User: The target is a DUF1801 domain-containing protein from a Paracoccaceae bacterium.

Target sequence: MLLDPHRLEEQLREATAIDTGVRDAYLTFAHARFPGETTVRPAGHGYIERELRFEAKGDWLYSAVLNQKWVLWYFRKPALNAGLIDPGETKERFPVSEETSRGEIKLRVRGSAEALAVLKWVGAE

Starting nanobody, numbered sequentially along the chain: QVQLQESGGGLVQAGGSLRLSCAVSGITSSTYIMYWYRQAPGKQRELVAIIYKAGPTNYADSAKGRFTISRDNTKNTVYLQMDNLKPEDTAVYYCNALRARGDYWGQGTQVTVSS

This is the structural model for those sequences.
């Protein structure tokens, strides 16, 4: 469930020079329907100005960070630790993904098709 | 050859229960994310339940509290226990097995809930 849709509108208004495919991917993530009690919250302050935070039961599971040329998607440690994400399978499914120094997985997403593939992978639609 | 075969559907009165089975062959279901989806006539297919490889489960809001996904690895079979069924649960139910290099679907089983 998307929280604070007005903030999402502000993020998109403030973000100039965003590629159309990237904007579409960000909107695809923002309107995703998750099973359970996962919420989608537009956020960002300071270093990371515009992101979507995917949260359930006090855990911040995923992040989608808006950039000009991609949405940077994170499979965060709480999701890995909860057994929602198998790291080896995820790297195989998305071979261009990268492991962060903290053991998370990040992926550059440039369009709605790839955003939808990520959503299915995490059990969303 | 990979096969997912759903069974256990049928006609049931509202308030009743059904247990769906997804018999899996050709792959080991415990190494896959296993899903139940459903599709009613004229509607988009929708997610019902997930059991992740490591064991956690999640449910669509429409299923939460009434349906339970489970897995019996000795039988290579995934189940959907459906309790307190309602007419709006009427649909074809599909199981799906997903891995990085595998996305397999069963042919579906019809569930019809009469008032």
């Amino acid at each position: 469930m998307l929280l604070d849709p007005h903030r999402l509108e502000e993020q998109l208004r403030e973000a100039t020079a965003i590629d159309t495919g990237v904007r579409d991917a960000y909107l695809t993530f923002a309107h995703a329907r998750f099973p359970g009690e996962t919420t989608v919250r537009p956020a960002g302050h300071g270093y990371i100005e515009r992101e979507l935070r995917f949260e359930a039961k006090g855990d911040w599971l995923y992040s989608a960070v808006l950039n000009q040329k991609w949405v940077l998607w994170y499979f965060r440690k709480p999701a890995l630790n909860a057994g929602l994400i198998d790291p080896g399978e995820t790297k195989e499914r998305f071979p261009v993904s990268e492991e962060t120094s903290r053991g998370e997985i990040k992926l550059r997403v440039r369009g709605s098709a790839e955003a939808l593939a990520v959503l299915k992978w995490v059990g969303a639609e | 050859q990979v096969q997912l075969q759903e069974s256990g559907g049928g006609l049931v009165q509202a308030g009743g229960s059904l247990r769906l089975s997804c018999a899996v062959s050709g792959i080991t279901s415990s190494t896959y994310i296993m899903y139940w989806y459903r599709q009613a006539p004229g509607k988009q297919r929708e997610l019902v339940a997930i059991i992740y490889k490591a064991g956690p489960t999640n449910y669509a809001d429409s299923a939460k509290g009434r349906f339970t996904i489970s897995r019996d690895n000795t039988k290579n079979t995934v189940y959907l226990q459906m309790d307190n069924l309602k007419p709006e649960d009427t649909a074809v139910y599909y199981c799906n097995a997903l891995r990085a290099r595998g996305d397999y679907w069963g042919q579906g089983t019809q569930v019809t809930v009469s008032s």

Model: All structures and binding outcomes here are computed predictions, with no experimental measurements behind them.

User: Is replacing A54G and P56A together in the binder harmful or helpful to the complex?

Model: Very harmful, in the prediction. In CDR2, A54 rests against target G83, and P56 against G83 and L84. The variant has no reliable docked position, perhaps because both replacements trim packing and make the loop floppier. The starting design remains the parent sequence.

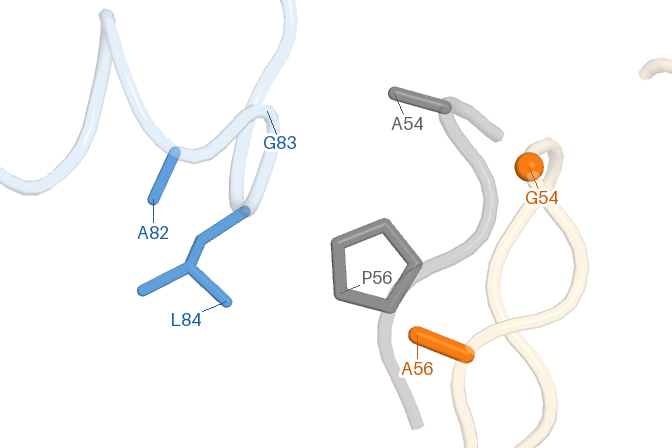
A54G and P56A beside target G83 and L84, with old side chains gray, new ones orange and target residues blue. Throughout, dashed lines are the polar contacts of just the one model drawn; the text goes by what most predictions agree on, which may be fewer bonds.

User: In the model, does K53R tighten or loosen the complex?

Model: It tightens the modelled complex. K53 in CDR2 forms a salt bridge with target D86. Arginine keeps that bridge and adds another to E89, probably because its broad, charged tip can span both acids. K53R joins the parent sequence.

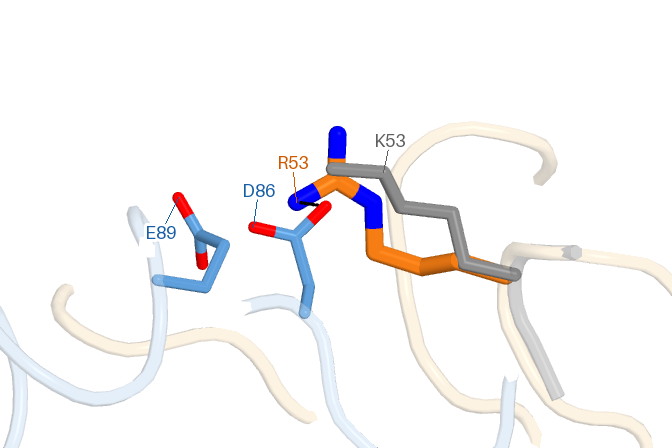
K53R with target D86 and E89.

User: How does binding shift, if at all, with I33F and Y52F?

Model: Predicted binding shifts sharply downward. I33 in CDR1 grazes target W121, while Y52 in CDR2 lies against L84 and hydrogen-bonds to the V122 backbone. No dependable complex emerges. A ring at 33 may crowd the interface, but this design cannot separate the two replacements.

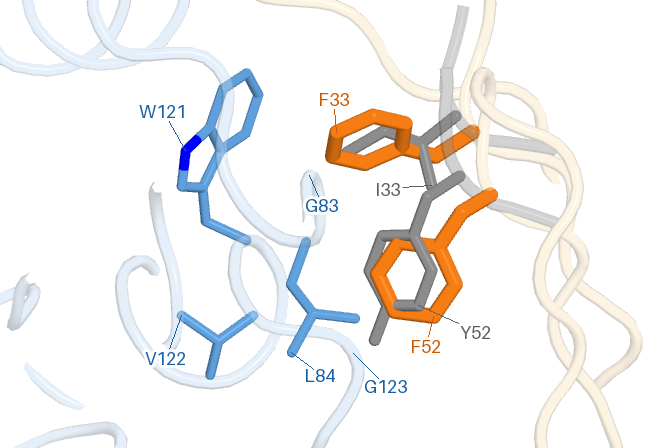
I33F and Y52F near target L84, W121 and V122.

User: What's the likely effect of Y52F with D103E?

Model: Likely a gain in binding. F52 gives up the hydrogen bond but packs against target L84 and V122, a hydrophobic pair suited to a plain ring. In CDR3, E103 keeps aspartate's salt bridge to target K120, although framework K64 loses its bridge to target E37. Neither replacement earns sole credit, and both enter the parent sequence. Since F52 is tolerated here, I33F looks the likelier cause of the previous loss.

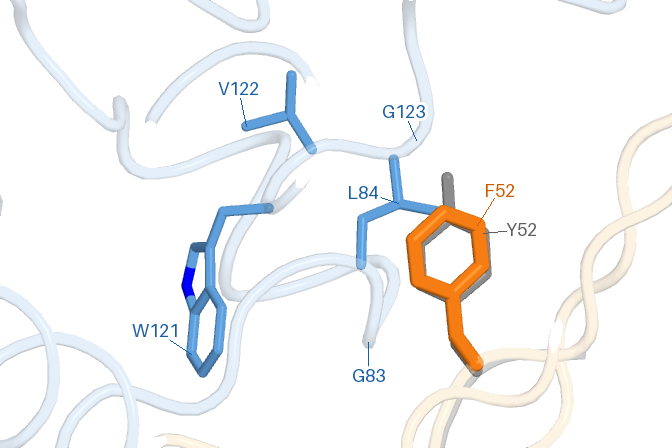
Y52F beside target L84, V122 and G123.

User: Could E103Y boost binding?

Model: No, it likely reduces binding greatly. Tyrosine cannot supply E103's salt bridge to target K120, and the model finds no convincing arrangement. This lone replacement suggests that an acid matters here.

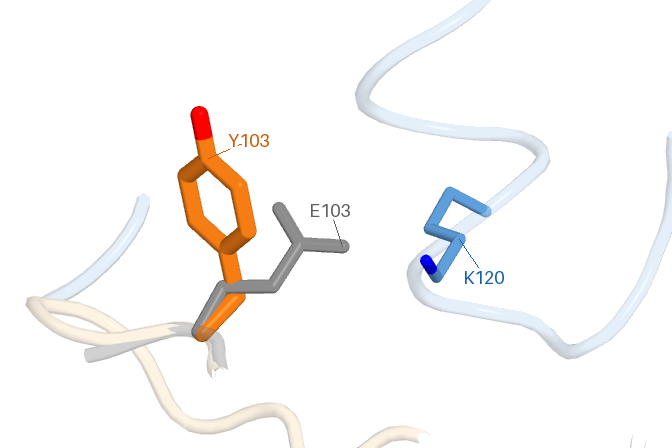
E103Y near target K120, laid onto the earlier design's pose.

User: Evaluate the effect of F52V and N96Q on affinity.

Model: Predicted affinity decreases steeply. V52 leaves target L84 and V122 for P35, and Q96 in CDR3 only brushes target K120, where asparagine made a hydrogen bond. The binder shifts, gaining contacts around target R33, P35 and G36, but its L47 loses target P35 and E125, and its R53 loses target D86.

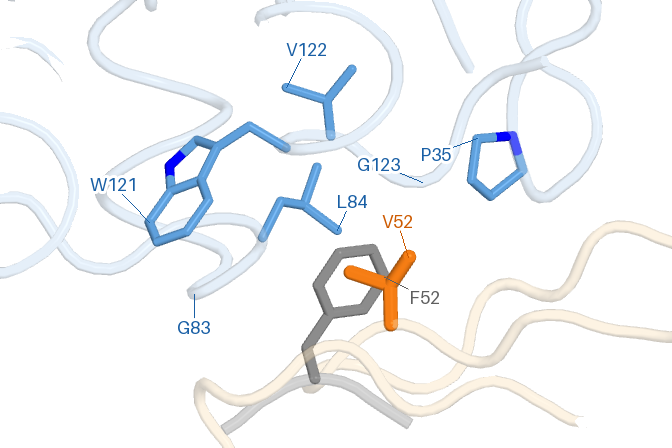
F52V with target P35, L84 and V122.

User: Are Y35D and N58R harmful or helpful?

Model: Strongly harmful, as modelled. Y35 in CDR1 packs against target K120 and hydrogen-bonds to its backbone, while N58 in CDR2 touches target P35. The variant finds no settled position. Aspartate may be too short to reach, or arginine too bulky beside the proline.

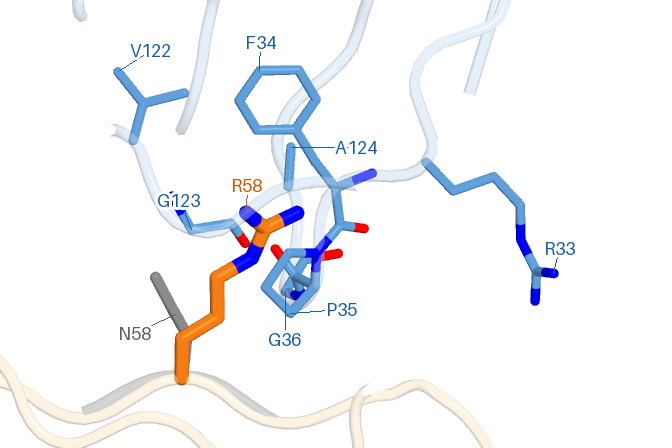
N58R near target F34, P35 and G36, laid onto the earlier design's pose.

User: Do F52S and Y59Q tighten or loosen the complex?

Model: They loosen the predicted complex considerably. S52 merely skims target G83, giving up the ring's packing on L84 and V122. Q59 in CDR2 loses the backbone hydrogen bond to target G36, and binder R53 loses its bridge to target E89. Binder E46 gains a bridge to target R33 but sits near the like-charged E125.

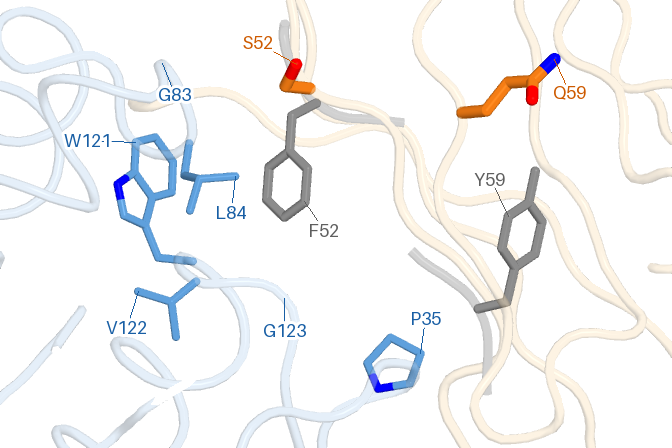
F52S and Y59Q near target P35, L84 and V122.

User: Which way does binding shift with F52M and R101G?

Model: Far downward, by prediction. M52 contacts target I85 instead of L84 and V122, and glycine removes CDR3 R101's packing and salt bridge with target E92. Binder R53 also loses its bridge to target D86. Disturbing both a hydrophobic and a charged anchor plausibly explains the drop.

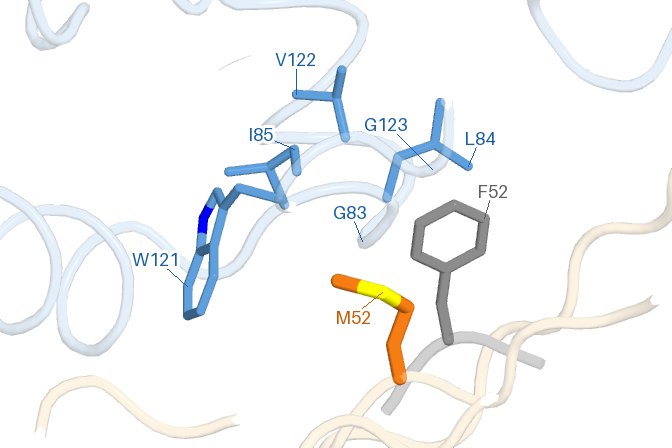
F52M beside target L84, I85 and V122.

User: What's the likely effect of I50K and A54T?

Model: Likely a large loss in binding. These CDR2 residues lie against target glycines, I50 on G123 and A54 on G83, and the variant has no credible fit. Such close approaches to the backbone may leave little room for a charge at 50 or a branch at 54.

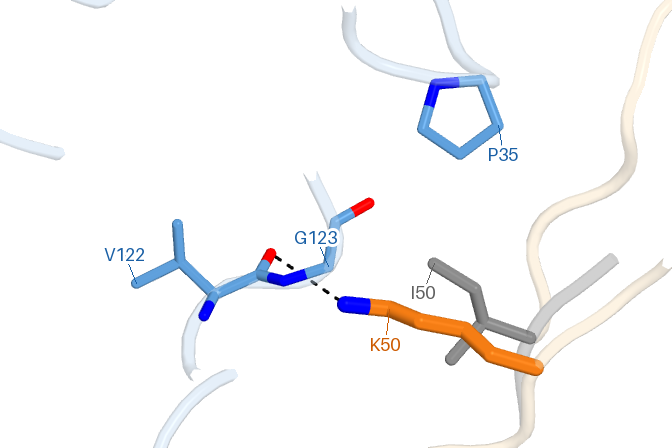
I50K near target P35, V122 and G123.

User: Could R53D with R101F boost binding?

Model: No, it likely cuts binding severely. R53 pairs with target D86 and E89, and R101 with E92. The replacements remove both positive charges and point an acid at an acidic patch, which probably explains why no reliable complex forms.

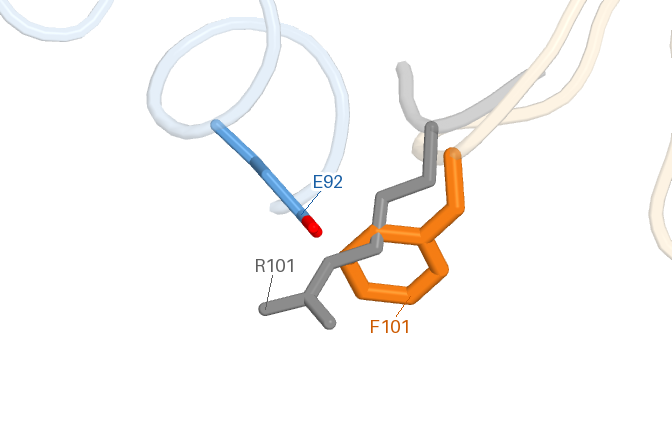
R101F near target E92, laid onto the earlier design's pose.

User: Evaluate N58Y together with E103S.

Model: Computed affinity decreases greatly, and the binder's placement becomes uncertain. Tyrosine adds bulk where N58 meets target P35, and serine removes the charge that pairs with target K120. The latter echoes E103Y, though either replacement could contribute.

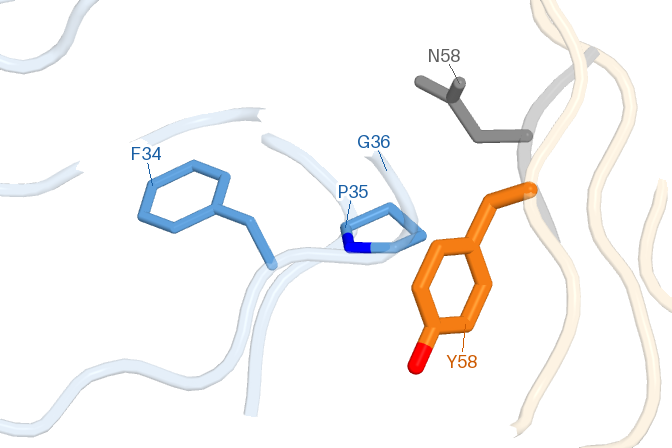
N58Y beside target F34, P35 and G36.

User: Are Y35R and F52Y harmful or helpful?

Model: Neither; they are predicted to be roughly neutral. R35 keeps the hydrogen bond to target K120's backbone but not the packing, and Y52 trades packing on target V122 for a bond to its backbone. Binder K64 regains target E37, while binder N96 and L98 lose contact with K120. These exchanges may cancel, and the parent sequence stays.

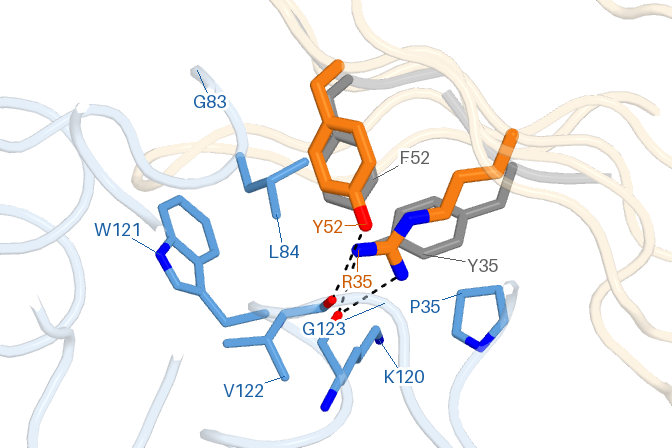
Y35R and F52Y with target L84, K120 and V122.

User: Do Y35F and Y59V tighten or loosen the complex?

Model: They tighten it in the model. F35 still packs against target K120, so tyrosine's hydrogen bond appears dispensable. V59 keeps the bond to target G36, which uses only backbone atoms. In the framework, L47 gains packing on target A124 and K64 bridges to target E37 again. The credit cannot be divided, and both replacements join the parent sequence.

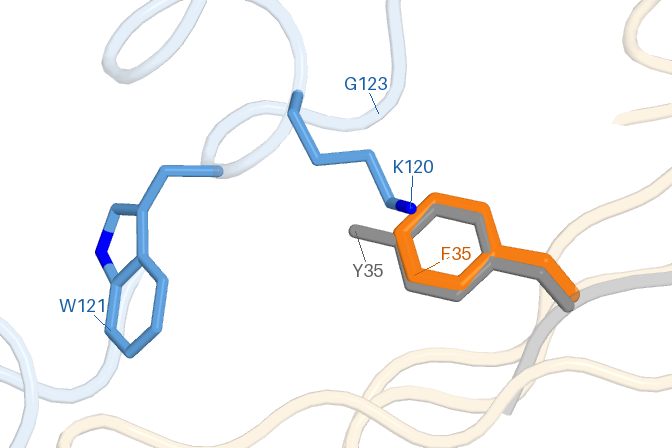
Y35F beside target K120, W121 and G123.

User: How does binding shift with A54I and E103T?

Model: It is expected to shift far downward. Isoleucine may be too large where A54 meets target G83, and threonine cannot form a salt bridge with target K120. No trustworthy binding mode remains.

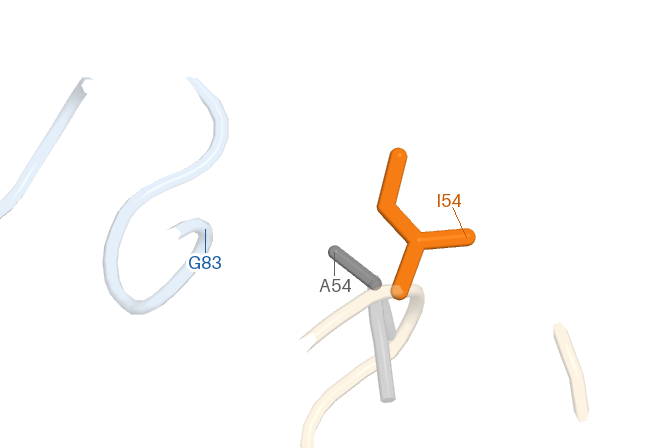
A54I near target G83, laid onto the earlier design's pose.

User: What's the likely effect of F35V and R101P?

Model: Likely a heavy loss in binding, with no well-defined complex. Valine has less reach toward target K120 than the ring does, while proline removes the salt bridge to target E92 and may distort CDR3.

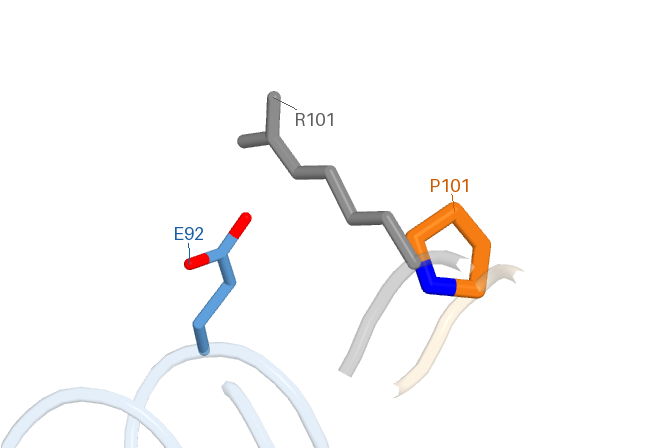
R101P near target E92, laid onto the earlier design's pose.

User: Could F52V on its own boost binding?

Model: No, it likely weakens binding greatly. F52 now covers target L84, V122 and G123, whereas valine hardly reaches L84, and binder P56 loses target G83. With the replacement isolated, hydrophobicity alone looks insufficient: this site seems to need a ring's size and shape.

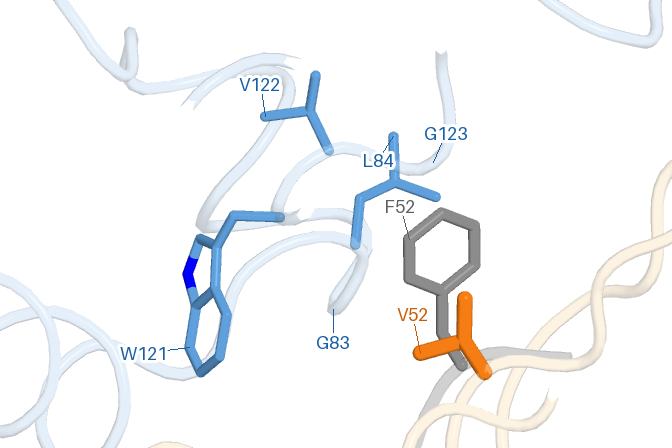
F52V with target L84, V122 and G123.

User: Evaluate the effect of R53H and L98E on affinity.

Model: Predicted affinity falls a long way, and the docking becomes unreliable. Histidine is shorter and mostly neutral, so probably cannot bridge target D86 and E89. Glutamate also puts a charge where L98 in CDR3 packs against target K120 and W121.

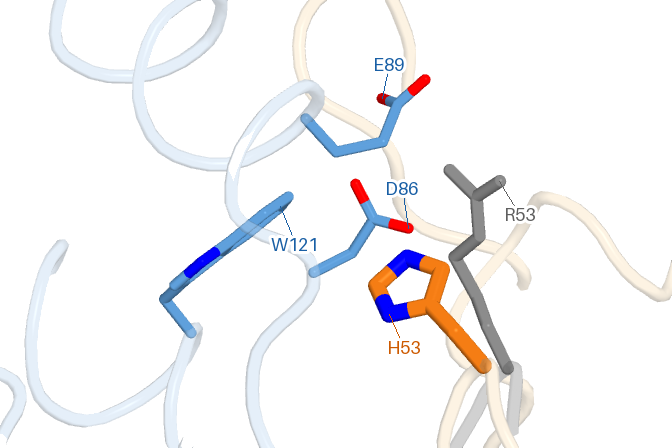
R53H near target D86, E89 and W121.

User: Are A100P and R101K harmful or helpful?

Model: Very harmful, according to the model. P100 in CDR3 keeps alanine's packing on target E89, E92 and R93 and adds W121, but loses the backbone hydrogen bond to E89, as proline has no amide hydrogen to donate. K101 touches target E92 without a salt bridge, and binder R53 loses target D86. The added packing apparently cannot repay these losses.

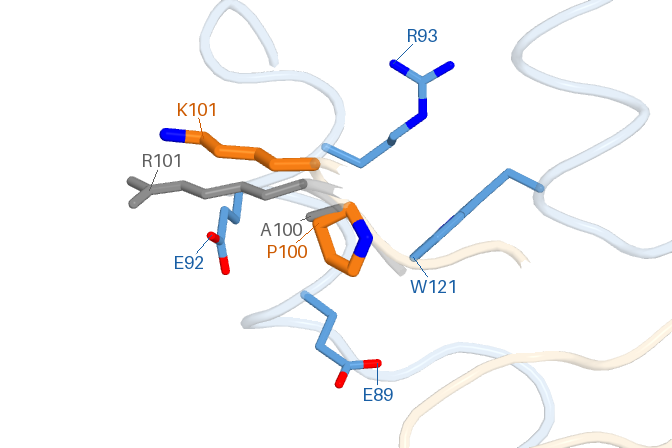
A100P and R101K with target E89, E92, R93 and W121.

User: Which design is best overall?

Model: The one carrying Y35F, Y52F, K53R, Y59V and D103E. It is predicted to bind far better than the start, with a confidently modelled interface.

Final sequence: QVQLQESGGGLVQAGGSLRLSCAVSGITSSTYIMFWYRQAPGKQRELVAIIFRAGPTNVADSAKGRFTISRDNTKNTVYLQMDNLKPEDTAVYYCNALRARGEYWGQGTQVTVSS

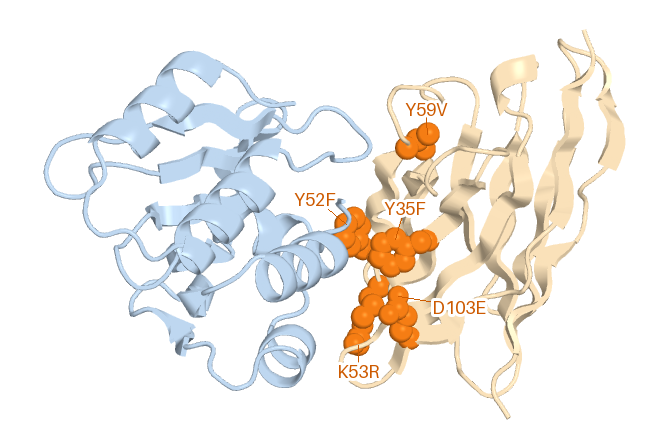
The final complex, with the target pale blue, the binder pale orange and side chains that differ from the start as orange spheres.

User: What does this target want from a binder?

Model: The predictions favor matched charges and an aromatic anchor. Binder arginines at 53, 99 and 101 meet the target's acidic D86, E89 and E92, and an acid at 103 pairs with target K120. An aromatic ring at 52 covers target L84 and V122. Single replacements support 52, 53 and 103 most directly.

Around these, the best model has binder F35, N96 and L98 at target K120, compact A54 and P56 against target G83, and binder backbone bonds from 47, 59 and 100 to target E125, G36 and E89.

The predictions argue against a nonaromatic residue at 52 or a neutral one at 103. Less certainly, because the evidence comes from paired replacements, they disfavor losing arginine at 53 or 101, adding bulk at 33, 54 or 58, placing charge at 50 or 98, and putting proline at 100.